The starting design was a 118-residue nanobody modelled against a bacterial SnoaL-like polyketide cyclase. All structures and outcomes here were computed rather than measured, with each change judged by its predicted interface.

Target sequence: MTTKMNKKICIDFLNEVHNNDNLNAIDTYLDKNVFSHDPFPGQAPGSEGVKDTMRKFREAFPDKKILIHDVIAEGDKVMVKFAAQGTHLGEFSGIPASGNTINYEEVVILRVKEEKIVEHWAVADALTLMQQVGAIRL

Starting nanobody, numbered sequentially rather than by an antibody scheme: QVKLEESGGGLVQAGGSLRLSCAASGSISSLFDLGWFRQAPGKEREFVADIGLSYPLTYYADSVKGRFTIYRDNYKNTVYLQMNSLKPEDTAVYYCNANNFRKKLNYWGQGTQVTVSS

In silico complex, binder last:
Amino acid sequence: MTTKMNKKICIDFLNEVHNNDNLNAIDTYLDKNVFSHDPFPGQAPGSEGVKDTMRKFREAFPDKKILIHDVIAEGDKVMVKFAAQGTHLGEFSGIPASGNTINYEEVVILRVKEEKIVEHWAVADALTLMQQVGAIRL
Amino acid sequence: QVKLEESGGGLVQAGGSLRLSCAASGSISSLFDLGWFRQAPGKEREFVADIGLSYPLTYYADSVKGRFTIYRDNYKNTVYLQMNSLKPEDTAVYYCNANNFRKKLNYWGQGTQVTVSS
Repeated sequence: MTTKMNKKICIDFLNEVHNNDNLNAIDTYLDKNVFSHDPFPGQAPGSEGVKDTMRKFREAFPDKKILIHDVIAEGDKVMVKFAAQGTHLGEFSGIPASGNTINYEEVVILRVKEEKIVEHWAVADALTLMQQVGAIRL
Repeated sequence: QVKLEESGGGLVQAGGSLRLSCAASGSISSLFDLGWFRQAPGKEREFVADIGLSYPLTYYADSVKGRFTIYRDNYKNTVYLQMNSLKPEDTAVYYCNANNFRKKLNYWGQGTQVTVSS
């Protein structure tokens, strides 16, 4: 039961923020003092830092969507594996808009307490993303 | 508001199969799940199965795992419950349910009778 509800909270949060472009969902689902273990460079602490990071991604990739591939839960943690897809239409980490398609994988782990996300871990395929936006060539 | 229309109930012999349908209409964009509960005479309504609307994550009551399958029509707001290997203890009124526990939204259909004879 608890893992079922935790999965639903995390799925709804990710869909609202990424697929429905609803950054106010961050205030609904994340604790104000959420701890980001793997913050984007320059991200401030807490839910306001997460919101700022998501805003930056939205500016760079305004059509970005996610496709959830898997959801696993144990205890108070939920792991979600997804692909992020979009078009590089704005500046991203100093890289001018390239117009290129992006499609990269990410795994997040979210700790849920009392129906709020209180901790966040993330691993993303940054190599693929940086190749797609033209920042690196292999 | 949300309307839920069930169909597919009936009388079947033990070991048989039925497929229930639930069509949802109205303000469904705010819902998390569609699913099924059942209520046998003299008993409380109990969870059977549900499926997520934004990601089709499925859950089953232990009593129906391996016998019942819930699934969605990708083109319609319709949920199906395939019930195989039916037992007399599956006899109940089956109610379609739509919910969002965060918004405290909880909608019920009228129910469809399933009767499994021995």

The binder sat mainly against the target's N-terminal helix. Its Asp33 (CDR1) formed a salt bridge with target Lys8, and Asp50 (CDR2) paired with both Lys4 and Lys8. Also in CDR2, Tyr55 lay against target Ile11, Ile68 and Val71, Leu57 against Lys7, and Tyr59 against Lys4. In CDR3, Phe101 met target Met5 and Glu115, while Arg102 rested on Tyr29 and hydrogen-bonded to the backbone of Thr28 and Glu115.

Each variant was built from, and compared with, the best design so far, called the reference. All substitutions were in the binder.

## Variant 1

S54M+Y55F+F101L ranked far lower than the starting design, and no reliable pose emerged. Ser54 had only grazed target Ile11 and Asn15, so methionine may have crowded that spot. The variant also removed Tyr55's hydroxyl and Phe101's ring, leaving the cause open.

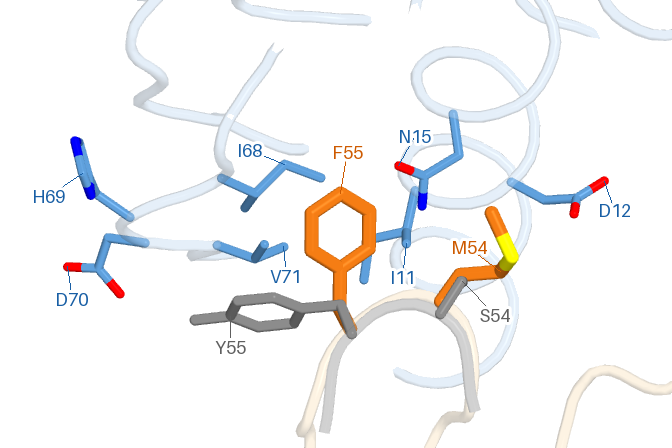
Y55F and S54M, overlaid on the earlier pose near target Ile11, Asn15, Ile68 and Val71, with old side chains gray, new ones orange and target residues blue. Here and below, any dashes link polar atoms that lie close in one sampled model; the discussion ignores those that don't recur across predictions.

## Variant 2

S54T+Y59P also ranked far lower, without a dependable pose. Threonine added a branch beside target Ile11 and Asn15. Proline removed the ring that had covered Lys4 and, lacking a backbone NH, may have disturbed the binder's strand.

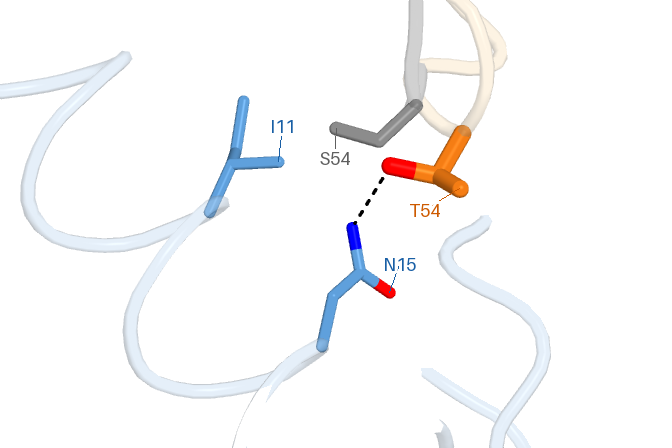
S54T beside target Ile11 and Asn15.

## Variant 3

F101L+R102K ranked lower, and its placement was uncertain. Leucine offered target Met5 and Glu115 less surface than phenylalanine had. Lysine kept the charge but lacked arginine's flat guanidinium group, which is suited to donating several hydrogen bonds.

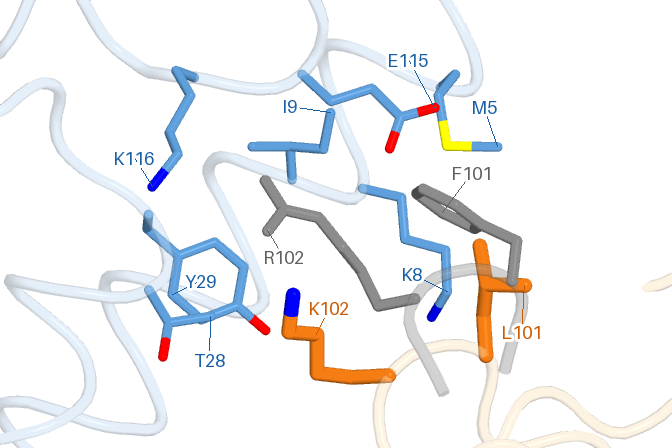
R102K and F101L near target Met5, Thr28, Tyr29 and Glu115.

## Variant 4

F32M+N99Y ranked far higher and became the reference. In CDR1, Phe32 had made no consistent contact, whereas Met32 nestled against target Met5, Lys8, Ile9 and Asp12. Its flexible side chain plausibly followed the helix surface well. Tyr99 in CDR3, like the asparagine before it, stayed clear of the target, though it may have helped indirectly.

Elsewhere, Ser54 settled against target Asn15, Tyr59 reached Lys8 and Phe101 reached Thr28, while Asp50 lost its salt bridge to Lys4.

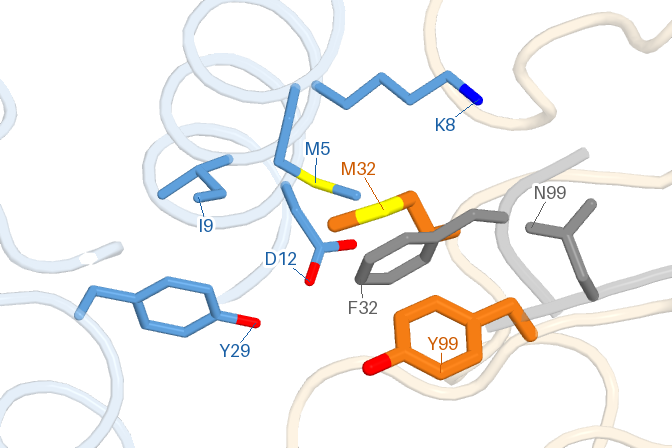
F32M and N99Y with target Met5, Lys8, Ile9, Asp12 and Tyr29.

## Variant 5

S54A+Y59R fell far below the new reference and could not be placed with confidence. Alanine removed a hydroxyl beside target Asn15. Arginine put a positive charge where Tyr59 had lain against Lys4 and Lys8, making repulsion a plausible explanation.

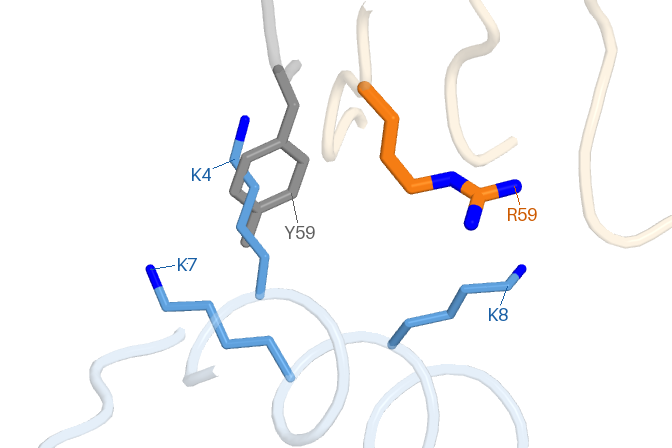
Y59R near target Lys4, Lys7 and Lys8.

## Variant 6

L31N+M32F ranked lower. Asn31 merely brushed target Asp12, as leucine had, but the restored Phe32 lost methionine's packing along the helix. A new salt bridge from Arg102 to target Asp12 did not compensate. This supported a role for Met32, although the accompanying substitution prevented a clean test.

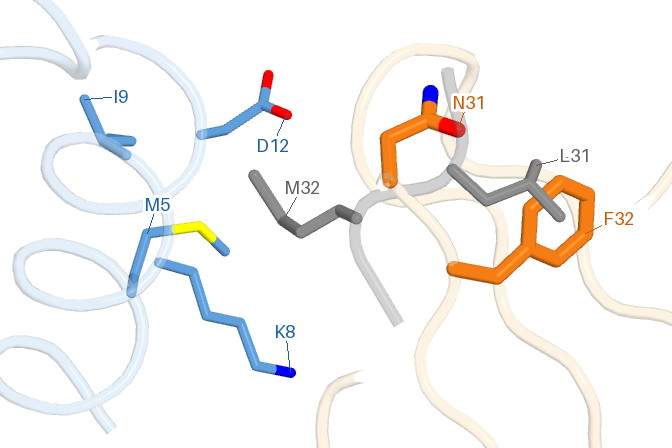
M32F and L31N near target Met5, Lys8, Ile9 and Asp12.

## Variant 7

With M32L+L34M, the ranking dropped far below the reference and the pose became unreliable. Branched leucine may have fitted poorly where Met32 had lain against target Met5 and Ile9. Leu34 had made no lasting target contact, so replacing it could instead have affected the binder's own packing.

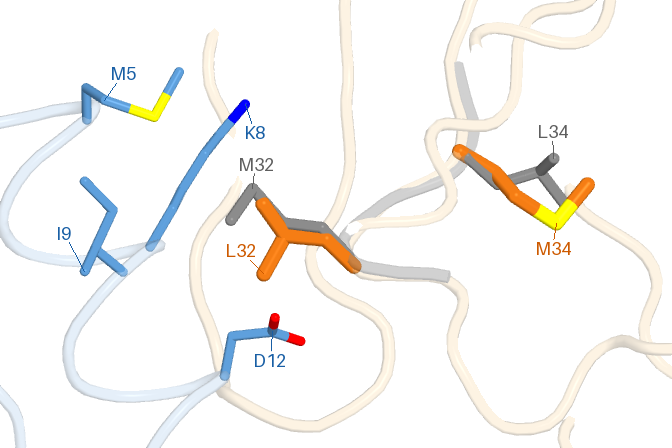
M32L and L34M, overlaid on the earlier pose near target Met5, Lys8, Ile9 and Asp12.

## Variant 8

L31Y+L57Y ranked far lower and yielded no trustworthy pose. Leu31 had skimmed target Asp12, and Leu57 had rested on Lys7. Either tyrosine may have been too bulky.

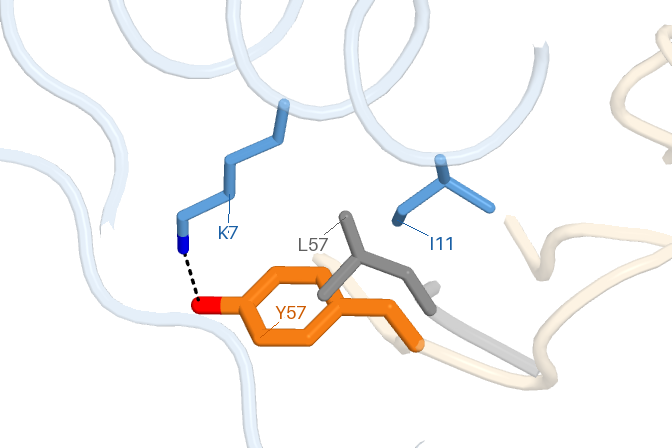
L57Y beside target Lys7 and Ile11.

## Variant 9

S29R+S54Q+Y59F ranked lower. Arg29 in CDR1 stayed as peripheral to target Glu16 and Asn20 as serine had been. Gln54 added a hydrogen bond to Asn15, and Phe59 preserved the packing on Lys4 and Lys8. These contacts did not explain the decline.

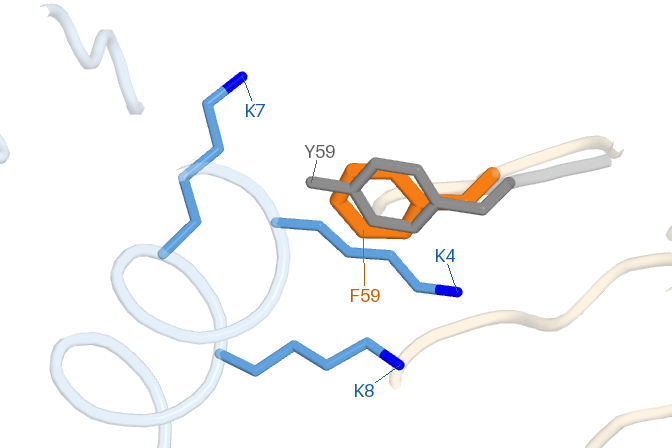
Y59F beside target Lys4, Lys7 and Lys8.

## Variant 10

F101Y+R102H ranked far lower, with no convincing pose. In the reference, Phe101 lay against target Ile9, Thr28, Tyr29 and Glu115, perhaps leaving little room for a hydroxyl. Arg102 covered Ala25, Thr28 and Tyr29 and paired with Glu16, a salt bridge that shorter, mostly neutral histidine was unlikely to keep.

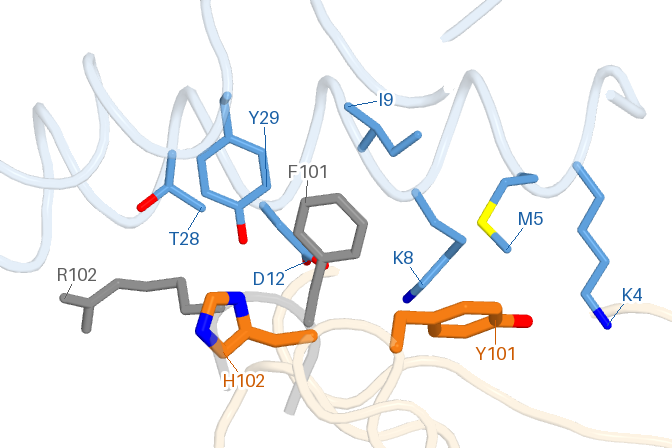
F101Y and R102H near target Ile9, Asp12, Thr28 and Tyr29.

## Variant 11

L31V+F101Y+K104R likewise ended far below the reference. Val31 packed against target Asp12, and Arg104 in CDR3 kept lysine's salt bridge to Glu115. Tyr101 left phenylalanine's site for Met5, Lys8 and Asp12, hydrogen-bonding to the last. Met32 meanwhile lost Lys8, Ile9 and Asp12, suggesting that the tyrosine had displaced it.

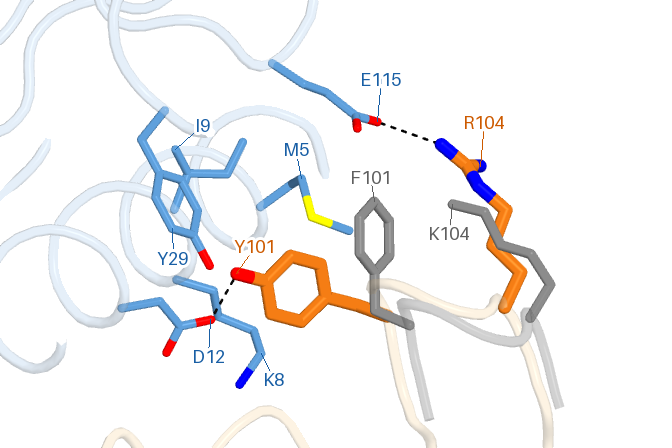
F101Y and K104R, with the old binder overlaid on the new pose, near target Met5, Lys8, Asp12 and Glu115.

## Variant 12

G52M+Y59F+N100S ranked higher and became the reference. Gly52 in CDR2 had made no steady contact, but Met52 reached target Lys8 and Ile11, apparently filling a gap with nonpolar surface. Phe59 retained tyrosine's contacts, and position 100 in CDR3 remained off the interface.

Ser54 also gained a hydrogen bond to target Asp12 and Tyr99 reached Met5, while Arg102 left Thr28 and Tyr29. Met52 was the likeliest contributor, but it was not tested alone.

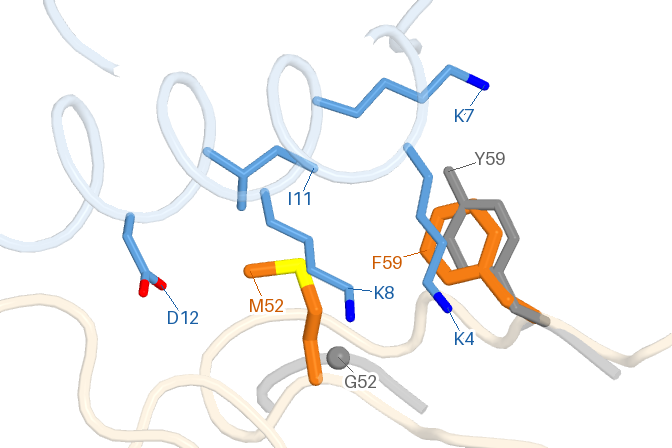
Y59F and G52M with target Lys4, Lys7, Lys8, Ile11 and Asp12.

## Variant 13

M32F+S54I+F59D ranked lower. This time Phe32 kept methionine's contacts, so phenylalanine was not simply excluded from that site. Ile54 packed on target Ile11 and Asn15 but could not supply serine's hydrogen bond to Asp12. Asp59 gained a salt bridge to Lys4 while losing Lys8. The lost hydrogen bond and aromatic packing may have outweighed the new charge pair.

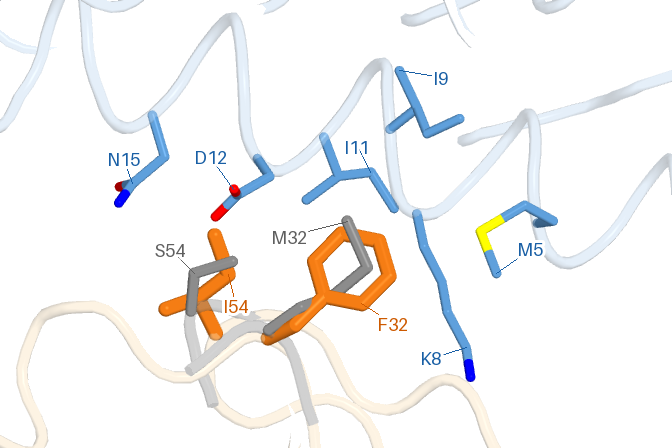
M32F and S54I near target Met5, Lys8, Ile11, Asp12 and Asn15.

## Variant 14

S54T+Y99L+R102F ranked far lower, and the binder shifted. Thr54 hydrogen-bonded to target Asn15 instead of Asp12, Leu99 lost Met5, and Phe102 touched Asn22 in place of arginine's salt bridge to Glu16. Met32 came away from Met5, Lys8 and Ile9, and binder Asp33 approached target Asp12, a probably unfavorable meeting of like charges.

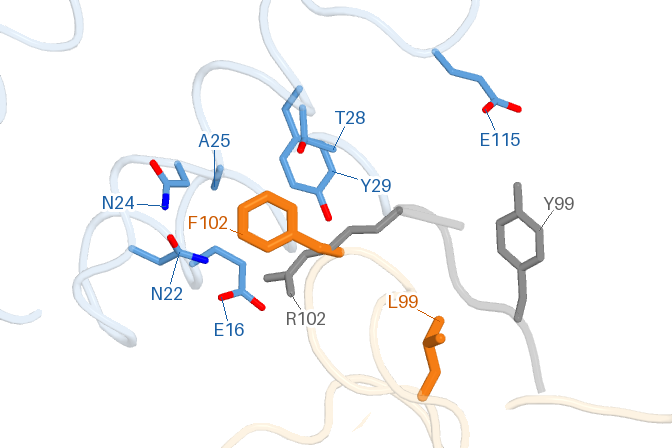
R102F and Y99L near target Glu16, Asn22, Thr28 and Tyr29.

## Variant 15

F59W+Y99K ranked far lower and had no well-defined pose. Tryptophan may have been too large for phenylalanine's place against target Lys4 and Lys8. Lys99 replaced the ring touching Met5 with a positive charge near a lysine-rich helix.

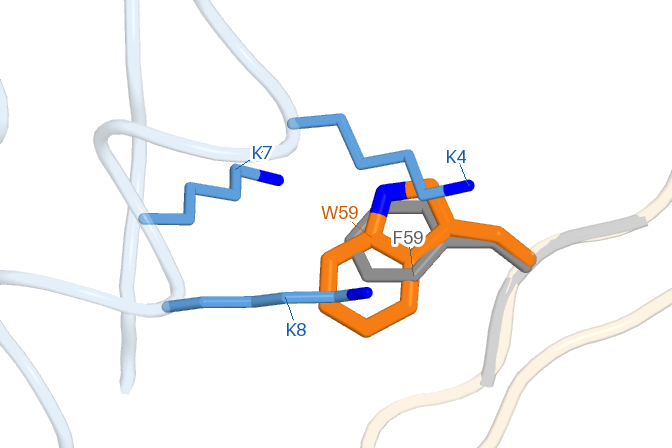
F59W, overlaid on the earlier pose beside target Lys4, Lys7 and Lys8.

## The final design

Variant 12 was the best overall, carrying F32M+G52M+Y59F+N99Y+N100S. It ranked far higher than the start, with a moderately confident predicted interface.

Final sequence: QVKLEESGGGLVQAGGSLRLSCAASGSISSLMDLGWFRQAPGKEREFVADIMLSYPLTFYADSVKGRFTIYRDNYKNTVYLQMNSLKPEDTAVYYCNAYSFRKKLNYWGQGTQVTVSS

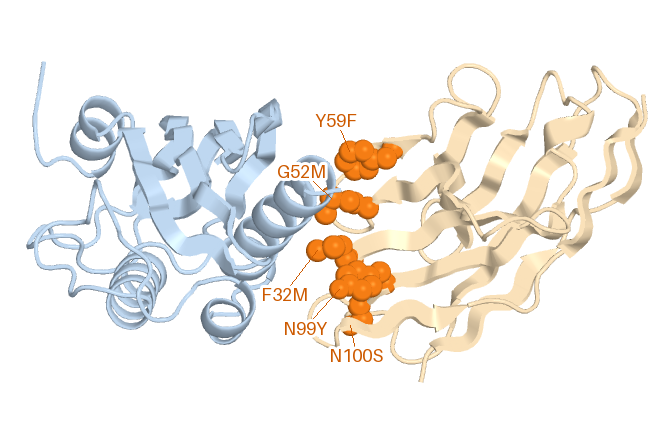
The final complex, with the target pale blue, the binder pale orange and side chains that differ from the start as orange spheres.

The predictions favored nonpolar packing along the target's N-terminal helix: flexible methionines at binder positions 32 and 52, covering Met5, Lys8, Ile9, Ile11 and Asp12, with Leu57 against Lys7. They also favored aromatic rings, with Tyr55 over target Ile11, Ile68 and Val71, phenylalanine or tyrosine at 59 over Lys4 and Lys8, Tyr99 beside Met5, and Phe101 against Ile9, Thr28 and Tyr29.

Complementary polar groups completed the modelled interface. Binder Asp33 and Asp50 met target Lys8, the small hydroxyl-bearing Ser54 met Asp12, Arg102 met Glu16, and Lys104 met Glu115.

Because substitutions always came in groups, the cautions are tentative. The predictions argued against positive charge near the target's lysines, extra bulk at 57 or 59, proline at 59, and replacing Ser54, Phe101 or Arg102. Above all, they favored keeping the helix covered, since new hydrogen bonds or salt bridges did not rescue variants that lost that packing.